User: What surface does this nanobody cover on its target, a DUF4936 domain-containing protein from Burkholderiales?

Target: MRELFIYYRAKAGDAEALSAAVLAAQALLQSAWPGLQARLLRRPDSRDEHHTWMETYAFAPHGIDDTLARQIEAQLAAVLAPWIVGPRHCEGFVPCAS

Starting nanobody: EVQLVESGGGVVQPGGSLRLSCAASGFISGDGVTYWYRQAAGIERELIASINIEGKQAYVDSVKGRFTISRDNSENTMYLQMNSLRAEDTGLYYCAAIATTSERNGRFGFYWGQGTLVTVSS

This is the structural model for those sequences.
Amino acid sequence: MRELFIYYRAKAGDAEALSAAVLAAQALLQSAWPGLQARLLRRPDSRDEHHTWMETYAFAPHGIDDTLARQIEAQLAAVLAPWIVGPRHCEGFVPCAS
Amino acid sequence: EVQLVESGGGVVQPGGSLRLSCAASGFISGDGVTYWYRQAAGIERELIASINIEGKQAYVDSVKGRFTISRDNSENTMYLQMNSLRAEDTGLYYCAAIATTSERNGRFGFYWGQGTLVTVSS
Repeated sequence: MRELFIYYRAKAGDAEALSAAVLAAQALLQSAWPGLQARLLRRPDSRDEHHTWMETYAFAPHGIDDTLARQIEAQLAAVLAPWIVGPRHCEGFVPCAS
Repeated sequence: EVQLVESGGGVVQPGGSLRLSCAASGFISGDGVTYWYRQAAGIERELIASINIEGKQAYVDSVKGRFTISRDNSENTMYLQMNSLRAEDTGLYYCAAIATTSERNGRFGFYWGQGTLVTVSS
């Protein structure tokens, strides 16, 4: 069951606005894909006045297939384009302990 | 209180053009980002374009080269110029914004307009 982890950097001053944008986009994805789990996290500290952010996605019982992964990335990349400094990194992982 | 009002929707033939407007009131946003979303029948809303206060634009692939988002910060208005319209562009078009209000004590929220209908049919 593949899960997605997507991380990137953005200005620390934009944190509340960025969070509002991502959470709205994740809610729409969850409506389109019932059972999709989505989270938004960031490191608690900032470096050079930027935060590192992490989006996580999981979808039971089948995991995130390539079609869903492309839809998640396309929507969130466009939502976040005004905020992001540098690239979005997308990595797939599988749980080891279940 | 933030209010977003879309206008400019209508019926157009394939290959035609429309210009949508979104008038915003009731908030001050120095770093606000505004969006156009659309919703086709039976599908959840999807983002199509975004623009920040500095004019940096982003688009999803399906509209790149055909649609142009812009904003007039002095009039607190956002626009979507839609050219080369196709039948699959039919849907309800929403503007949305990240903004603060007095109801949120200066915290950012995500706000939607009511939508304007675009129908592309021969």

Advisor: It covers a largely nonpolar, alanine-rich helical face, spanning target E16 to A32 and Q75 to W83. All structures and outcomes here are computed, not measured. Numbering is sequential along each chain, not by an antibody scheme.

The binder's CDR1 and CDR2 loops meet the target between A78 and W83, while CDR3 lies over target E16, A17, A21 and A24. The framework takes part too, with Y37, R45 and W112 against target L28.

User: What does S50A/G109T do?

Advisor: S50 in CDR2 hydrogen-bonds to the backbone of target A78, and G109 in CDR3 has no stable contact. The mutant scores level with the start, which remains the working design. A50 only grazes target A78 and P82, T109 finds no partner, and binder A58 gains contact with target A78. The serine's bond seems dispensable, or its loss is offset.

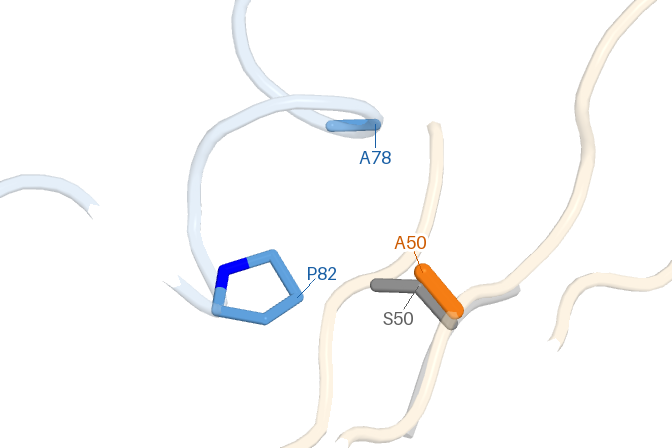
S50A beside target A78 and P82, with the old side chain gray, the new one orange and target residues blue. In every panel, a dashed line is a polar contact in that particular model; the description keeps to bonds found in a majority of the models.

User: And Y35I/F108V?

Advisor: Y35 in CDR1 rests on target V79 and hydrogen-bonds to its backbone, while F108 in CDR3 covers target E16 and A17. The pair is predicted to impair binding greatly. No reliable pose emerges. Both changes shorten aromatic side chains and one removes a hydroxyl, so lost reach and bonding are plausible causes.

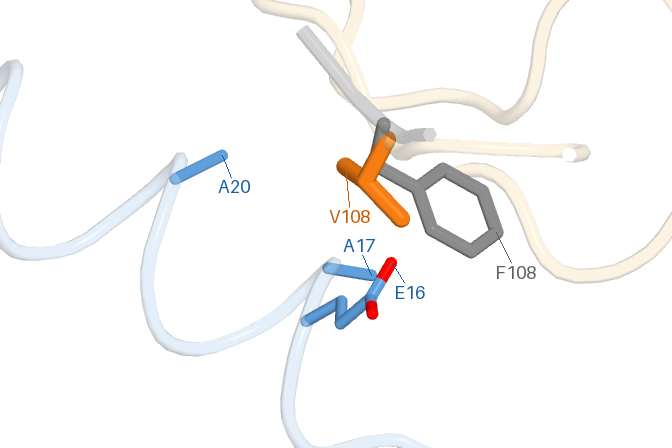
F108V near target E16, A17 and A20, overlaid on the earlier design's pose.

User: What about F108I/G109E?

Advisor: F108 lies on target E16 and A17, and G109 has no lasting partner. This mutant scores above the start and becomes the working design. I108 keeps both contacts and adds a backbone hydrogen bond to target E16, while framework E44 gains a bond to target S31. E109 makes no steady contact. The added bonds may explain the gain, though neither change is isolated.

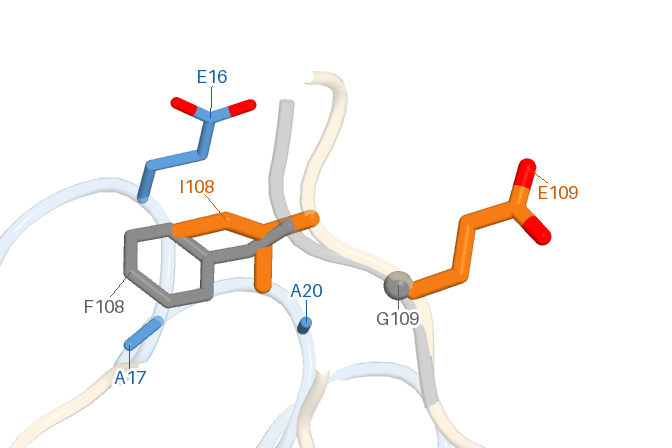
F108I/G109E with target E16, A17 and A20.

User: How does E109A/F110L fare?

Advisor: In CDR3, E109 has no regular contact and F110 sits against target A21 and A24. The changes are predicted to improve binding, and both are carried forward. A109 just brushes target A20, as L110 does target A20 and A24. Such light contacts do not explain the gain, though removing a negative charge in the neighborhood of target E16 might help.

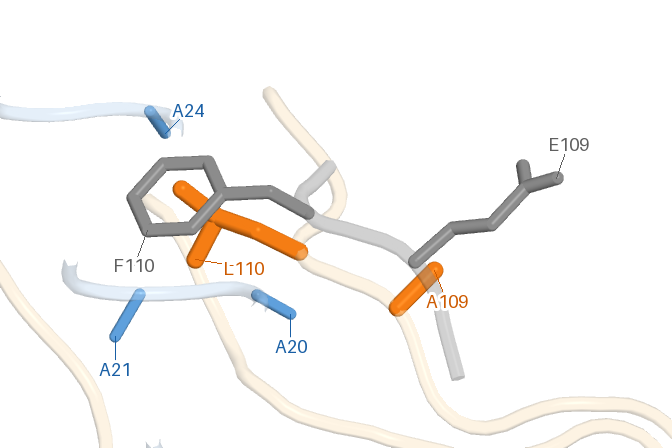
E109A/F110L with target A20, A21 and A24.

User: What happens with Y35G/I98L?

Advisor: Y35 now touches target A21 and V79 and hydrogen-bonds to target W83 and the V79 backbone. I98 in CDR3 meets target A17, A21 and W83. The mutant scores far below the working design and cannot be placed with confidence. Glycine probably leaves a hole where the tyrosine bridges two helices, and the leucine may add to the cost.

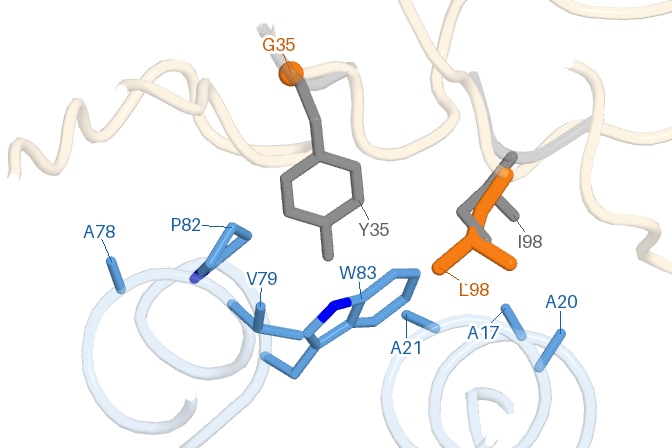
Y35G/I98L near target A17, A21, V79 and W83, overlaid on the earlier design's pose.

User: And Y35H/L110P?

Advisor: Y35 links target A21, V79 and W83, whereas L110 only skims target A20 and A24. Predicted binding is severely impaired, and the pose is uncertain. Histidine may be too short to make tyrosine's bonds, and proline may distort the CDR3 backbone.

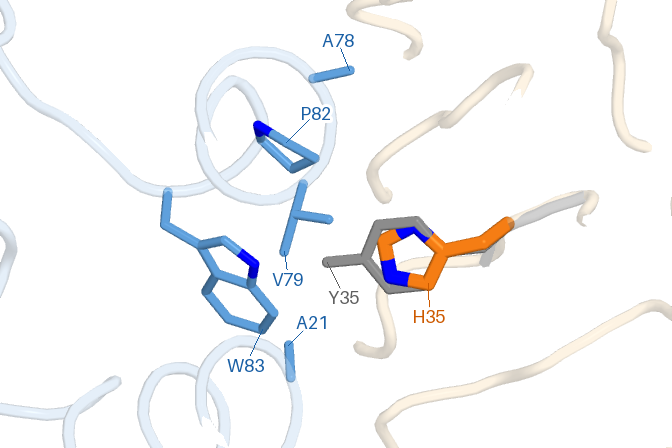
Y35H near target A21, V79 and W83, overlaid on the earlier design's pose.

User: What does V33I/R107Y do?

Advisor: V33 in CDR1 nestles against target P82 and W83, and R107 in CDR3 grazes target E16. This pair falls far below the working design, with no trustworthy pose. Isoleucine's extra carbon could crowd a close fit, or the arginine's positive charge could matter beside the target glutamate.

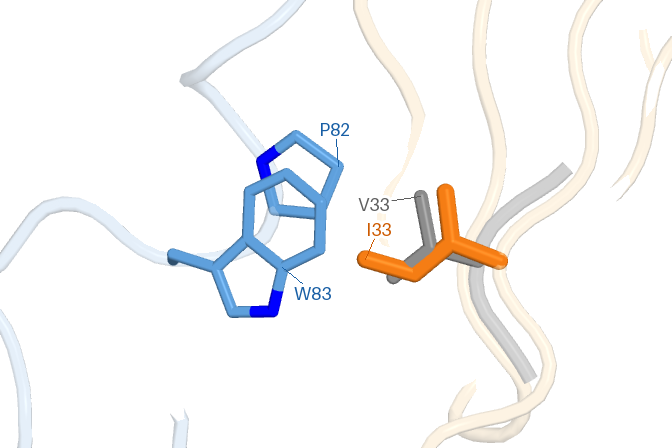
V33I beside target P82 and W83.

User: How about D31T/I98L?

Advisor: D31 in CDR1 sits near the like charge of target D14, and I98 touches target A17, A21 and W83. The changes are predicted to impair binding sharply. The binder shifts, putting L98 on target A25 and L28, and T31 has no stable partner. Binder Y35 loses its bond to target V79, and binder E44 loses target L28 and S31. Any relief of charge repulsion appears outweighed, perhaps because leucine's shape fits the original site poorly.

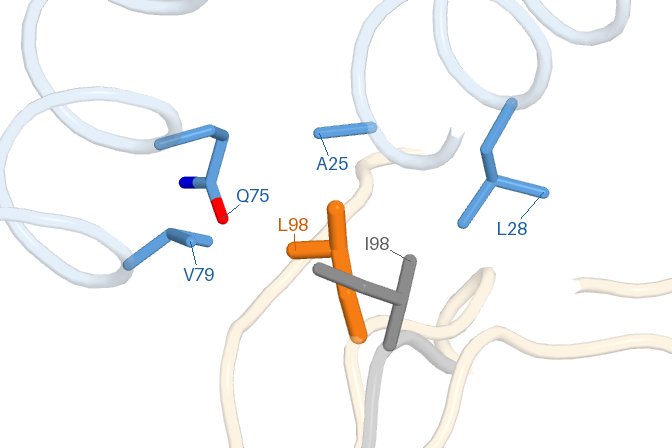
I98L with target A25, L28, Q75 and V79, the earlier binder overlaid on the mutant's pose.

User: And I98T/I108F?

Advisor: I98 contacts target A17, A21 and W83. I108 lies on target E16 and A17, with a backbone hydrogen bond to the former. The mutant scores above the working design and replaces it. T98 keeps target A17 and A21, F108 keeps the packing without the bond, and binder D31 now reaches target A17. Threonine branches like isoleucine but is smaller, which may let CDR1 settle closer, though the restored phenylalanine could also contribute.

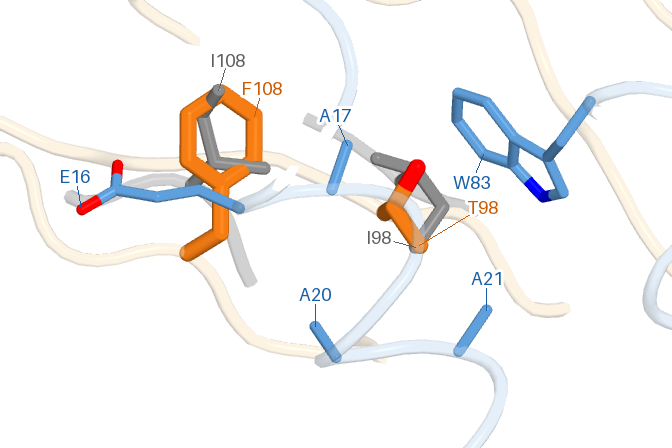
I98T/I108F with target E16, A17, A21 and W83.

User: What comes of I28T/T98L?

Advisor: I28 in CDR1 has no consistent contact, and T98 rests on target A17 and A21. The result is far below the working design. T28 remains unengaged, while L98 touches target A17, A20, A21 and W83. However, binder D31 loses target A17 and W83, and binder Y35 loses target A21. Leucine seems to gain its contacts at its neighbors' expense.

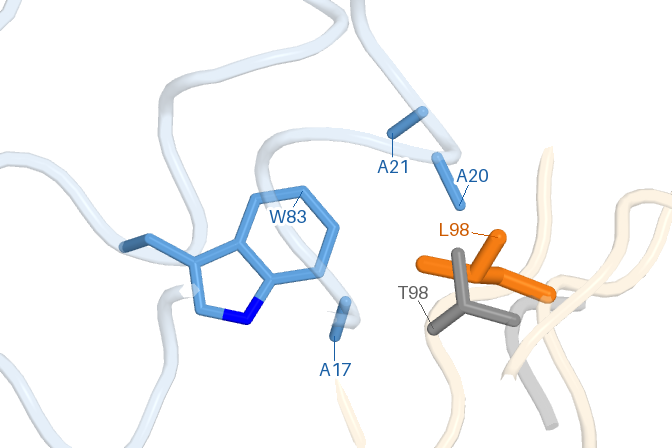
T98L with target A17, A20, A21 and W83.

User: What about Y35F/F108V?

Advisor: Y35 lies against target A21 and V79, bonding to the V79 backbone and W83, and F108 covers target E16 and A17. Modelled binding is heavily impaired. F35 touches target A21 and W83 but makes neither hydrogen bond, while V108 keeps the same partners. Binder D31 and A58 lose target A17 and A78, respectively. The missing hydroxyl is the likelier cause, although valine may share the blame.

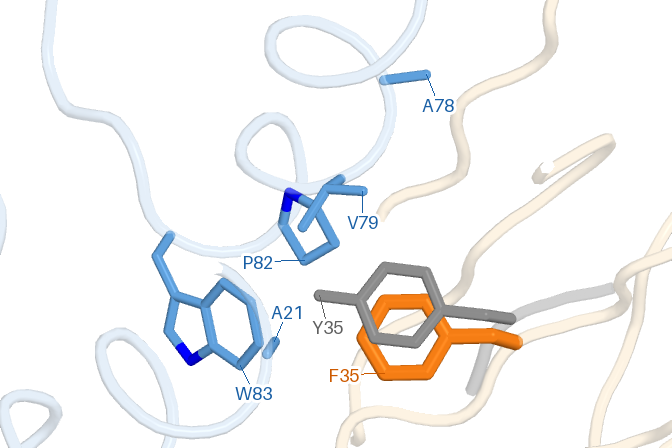
Y35F with target A21, V79 and W83.

User: And T98W/F108I?

Advisor: T98 sits on target A17 and A21, and F108 on target E16 and A17. The mutant scores far below the working design and has no dependable pose. Since an earlier working design accommodates I108, suspicion falls on tryptophan, which is probably too bulky so close to the helix.

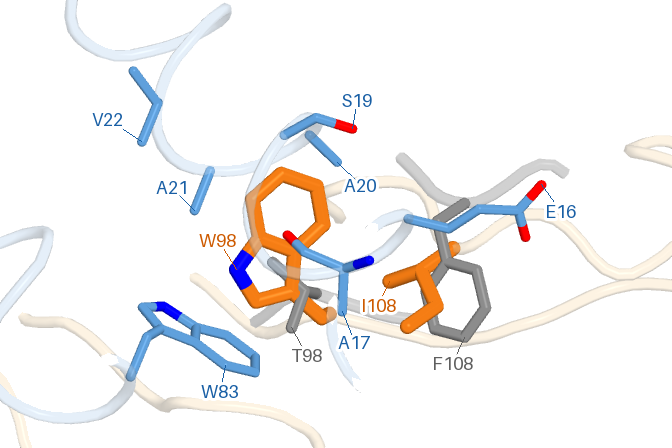
T98W/F108I near target E16, A17, A21 and W83, overlaid on the earlier design's pose.

User: How does A58W/A109M do?

Advisor: A58 in CDR2 meets target A78, and A109 lightly touches target A20. These changes are expected to impair binding greatly. No convincing pose is found. Both put large side chains opposite helical alanines, so either could hold the two surfaces apart.

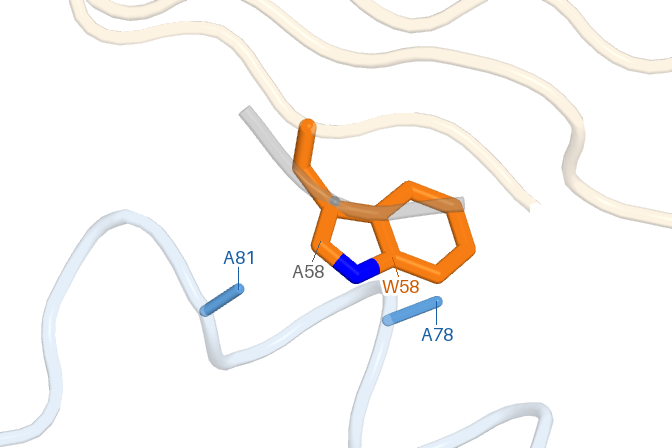
A58W beside target A78 and A81.

User: What does N52Y/T98E do?

Advisor: N52 in CDR2 rests on target P82 and hydrogen-bonds to its backbone, while T98 touches target A17 and A21. The mutant scores below the working design. It docks differently, with Y52 against target L29, A32, W33, Q71 and Q75, bonding to the last, and E98 against target A74. A bulky ring at 52 or a charge facing alanines may disfavor the original arrangement.

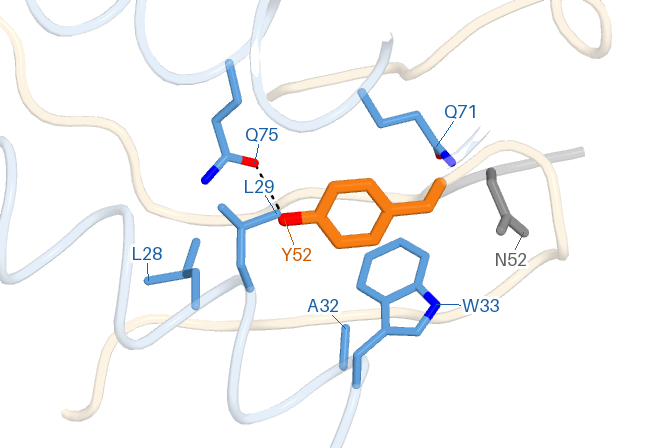
N52Y with target L29, A32, W33, Q71 and Q75, the earlier binder overlaid on the mutant's pose.

User: And D31T/F108Y?

Advisor: D31 touches target A17 and W83, and F108 touches target E16 and A17. Predicted binding is essentially unchanged, so the working design stays. T31 retains only target W83, while Y108 keeps both partners. This suggests that 108 has room for a hydroxyl and that the charge at 31 is not essential.

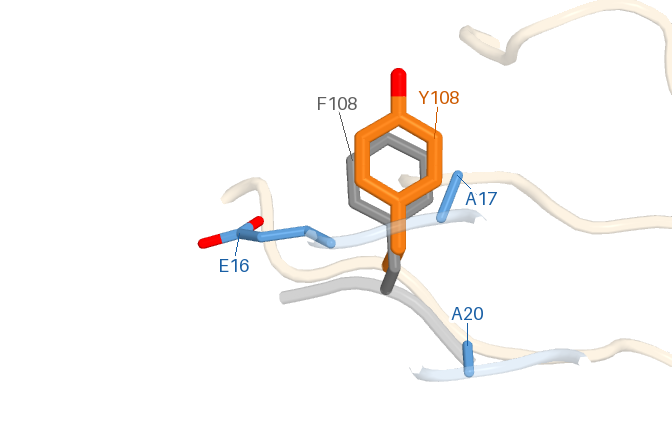
F108Y with target E16, A17 and A20.

User: What about T98S/F108K?

Advisor: T98 meets target A17 and A21, with F108 nearby on target E16 and A17. The pair lands far below the working design, and its placement is unresolved. Serine lacks the methyl group that likely helps threonine pack. Lysine could in principle pair with target E16, but it gives up a broad nonpolar surface.

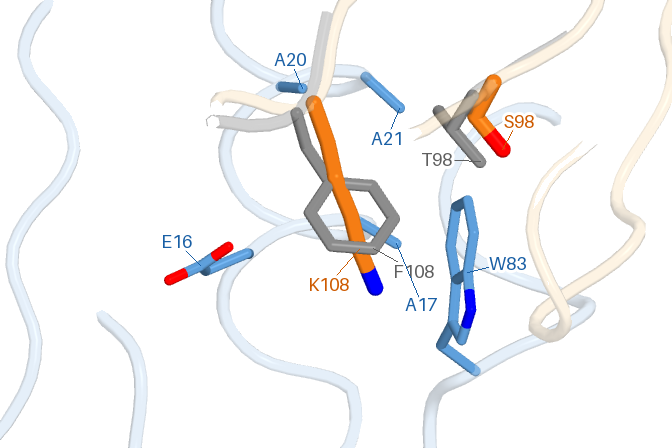
T98S/F108K with target E16, A17, A21 and W83.

User: How does Y35K/K56S fare?

Advisor: Y35 bridges target A21, V79 and W83. K56 in CDR2 lies along target A81 and hydrogen-bonds to its backbone. The changes are predicted to impair binding severely, leaving no credible pose. Lysine at 35 would probably bury a charge among nonpolar groups, and serine at 56 may be too short to reach the target.

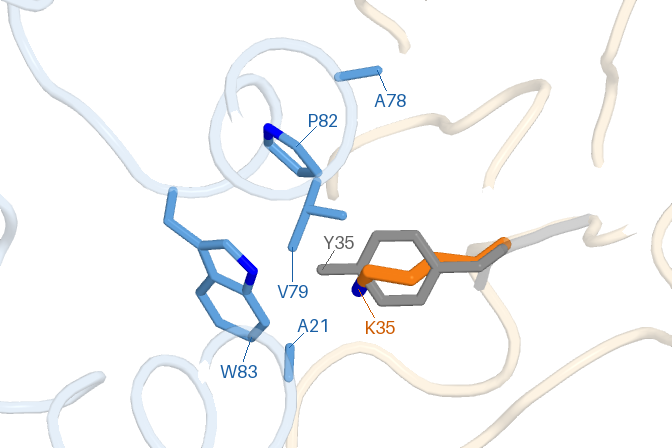
Y35K near target A21, V79 and W83, overlaid on the earlier design's pose.

User: And T98V/L110Q?

Advisor: T98 rests on target A17 and A21, and L110 now sits on target A24. This mutant scores far below the working design. It adopts another pose, with V98 on target A24, A25 and L28, and Q110 on target A27 and L28. Valine is close to threonine in shape, so the lost hydroxyl or the polar glutamine on a nonpolar patch may be responsible.

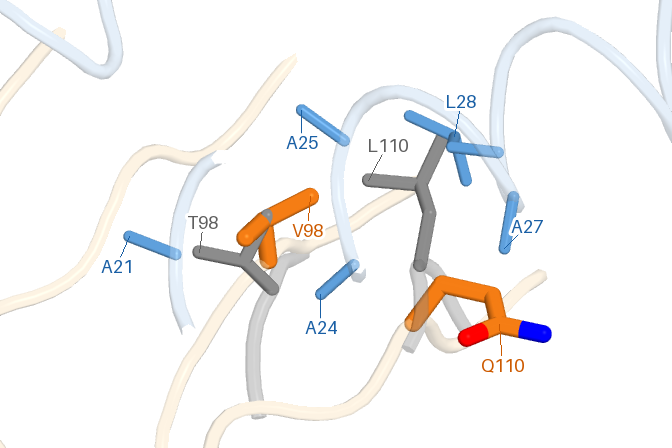
T98V/L110Q with target A24, A25, A27 and L28, the earlier binder overlaid on the mutant's pose.

User: Which design comes out best overall?

Advisor: The working design carrying I98T/G109A/F110L relative to the start, with 108 back at phenylalanine. It scores far above the starting nanobody, and its interface is predicted with confidence.

Final sequence: EVQLVESGGGVVQPGGSLRLSCAASGFISGDGVTYWYRQAAGIERELIASINIEGKQAYVDSVKGRFTISRDNSENTMYLQMNSLRAEDTGLYYCAATATTSERNGRFALYWGQGTLVTVSS

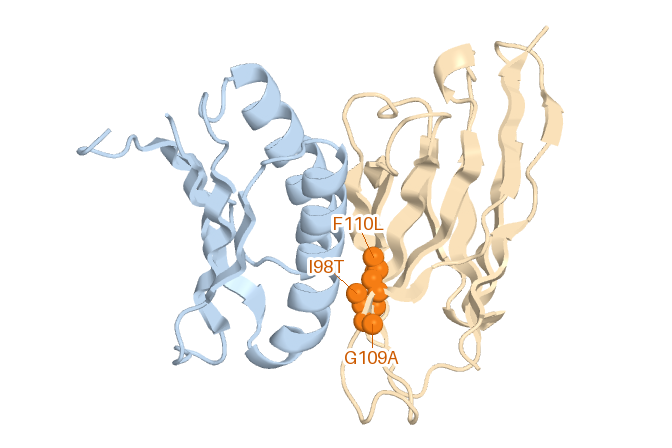
The whole final complex, with the target pale blue, the binder pale orange and the side chains of I98T/G109A/F110L as orange spheres.

User: What does this target want from a binder?

Advisor: The predictions favor a close, mostly nonpolar fit, with hydrogen bonds to the target's backbone. Because the changes come in pairs, preferences at single positions are inferences.

Binder Y35 appears central, packing on target A21 and V79 and bonding to the V79 backbone and W83. Every mutant replacing it scores far lower, even with phenylalanine. Nearby, the best design keeps V33 on target P82 and W83, a small A58 on target A78, and S50, N52 and K56 bonding to the target backbone, although S50 looks replaceable. Framework Y37, R45 and W112 cover target L28, and L47 covers target A78 and V79, but no mutant tests them.

In CDR3, the predictions favor threonine at 98 against target A17 and A21, and phenylalanine at 108 over target E16 and A17, with tyrosine or isoleucine as plausible alternatives. They also favor alanine at 109 together with leucine at 110, which faces target A24.

They disfavor mutants with leucine, tryptophan, glutamate, serine or valine at 98, valine or lysine at 108, proline or glutamine at 110, or added bulk at 33, 52 or 58. On this alanine-rich face, a side chain that touches more of the target can still score lower if it disturbs its neighbors.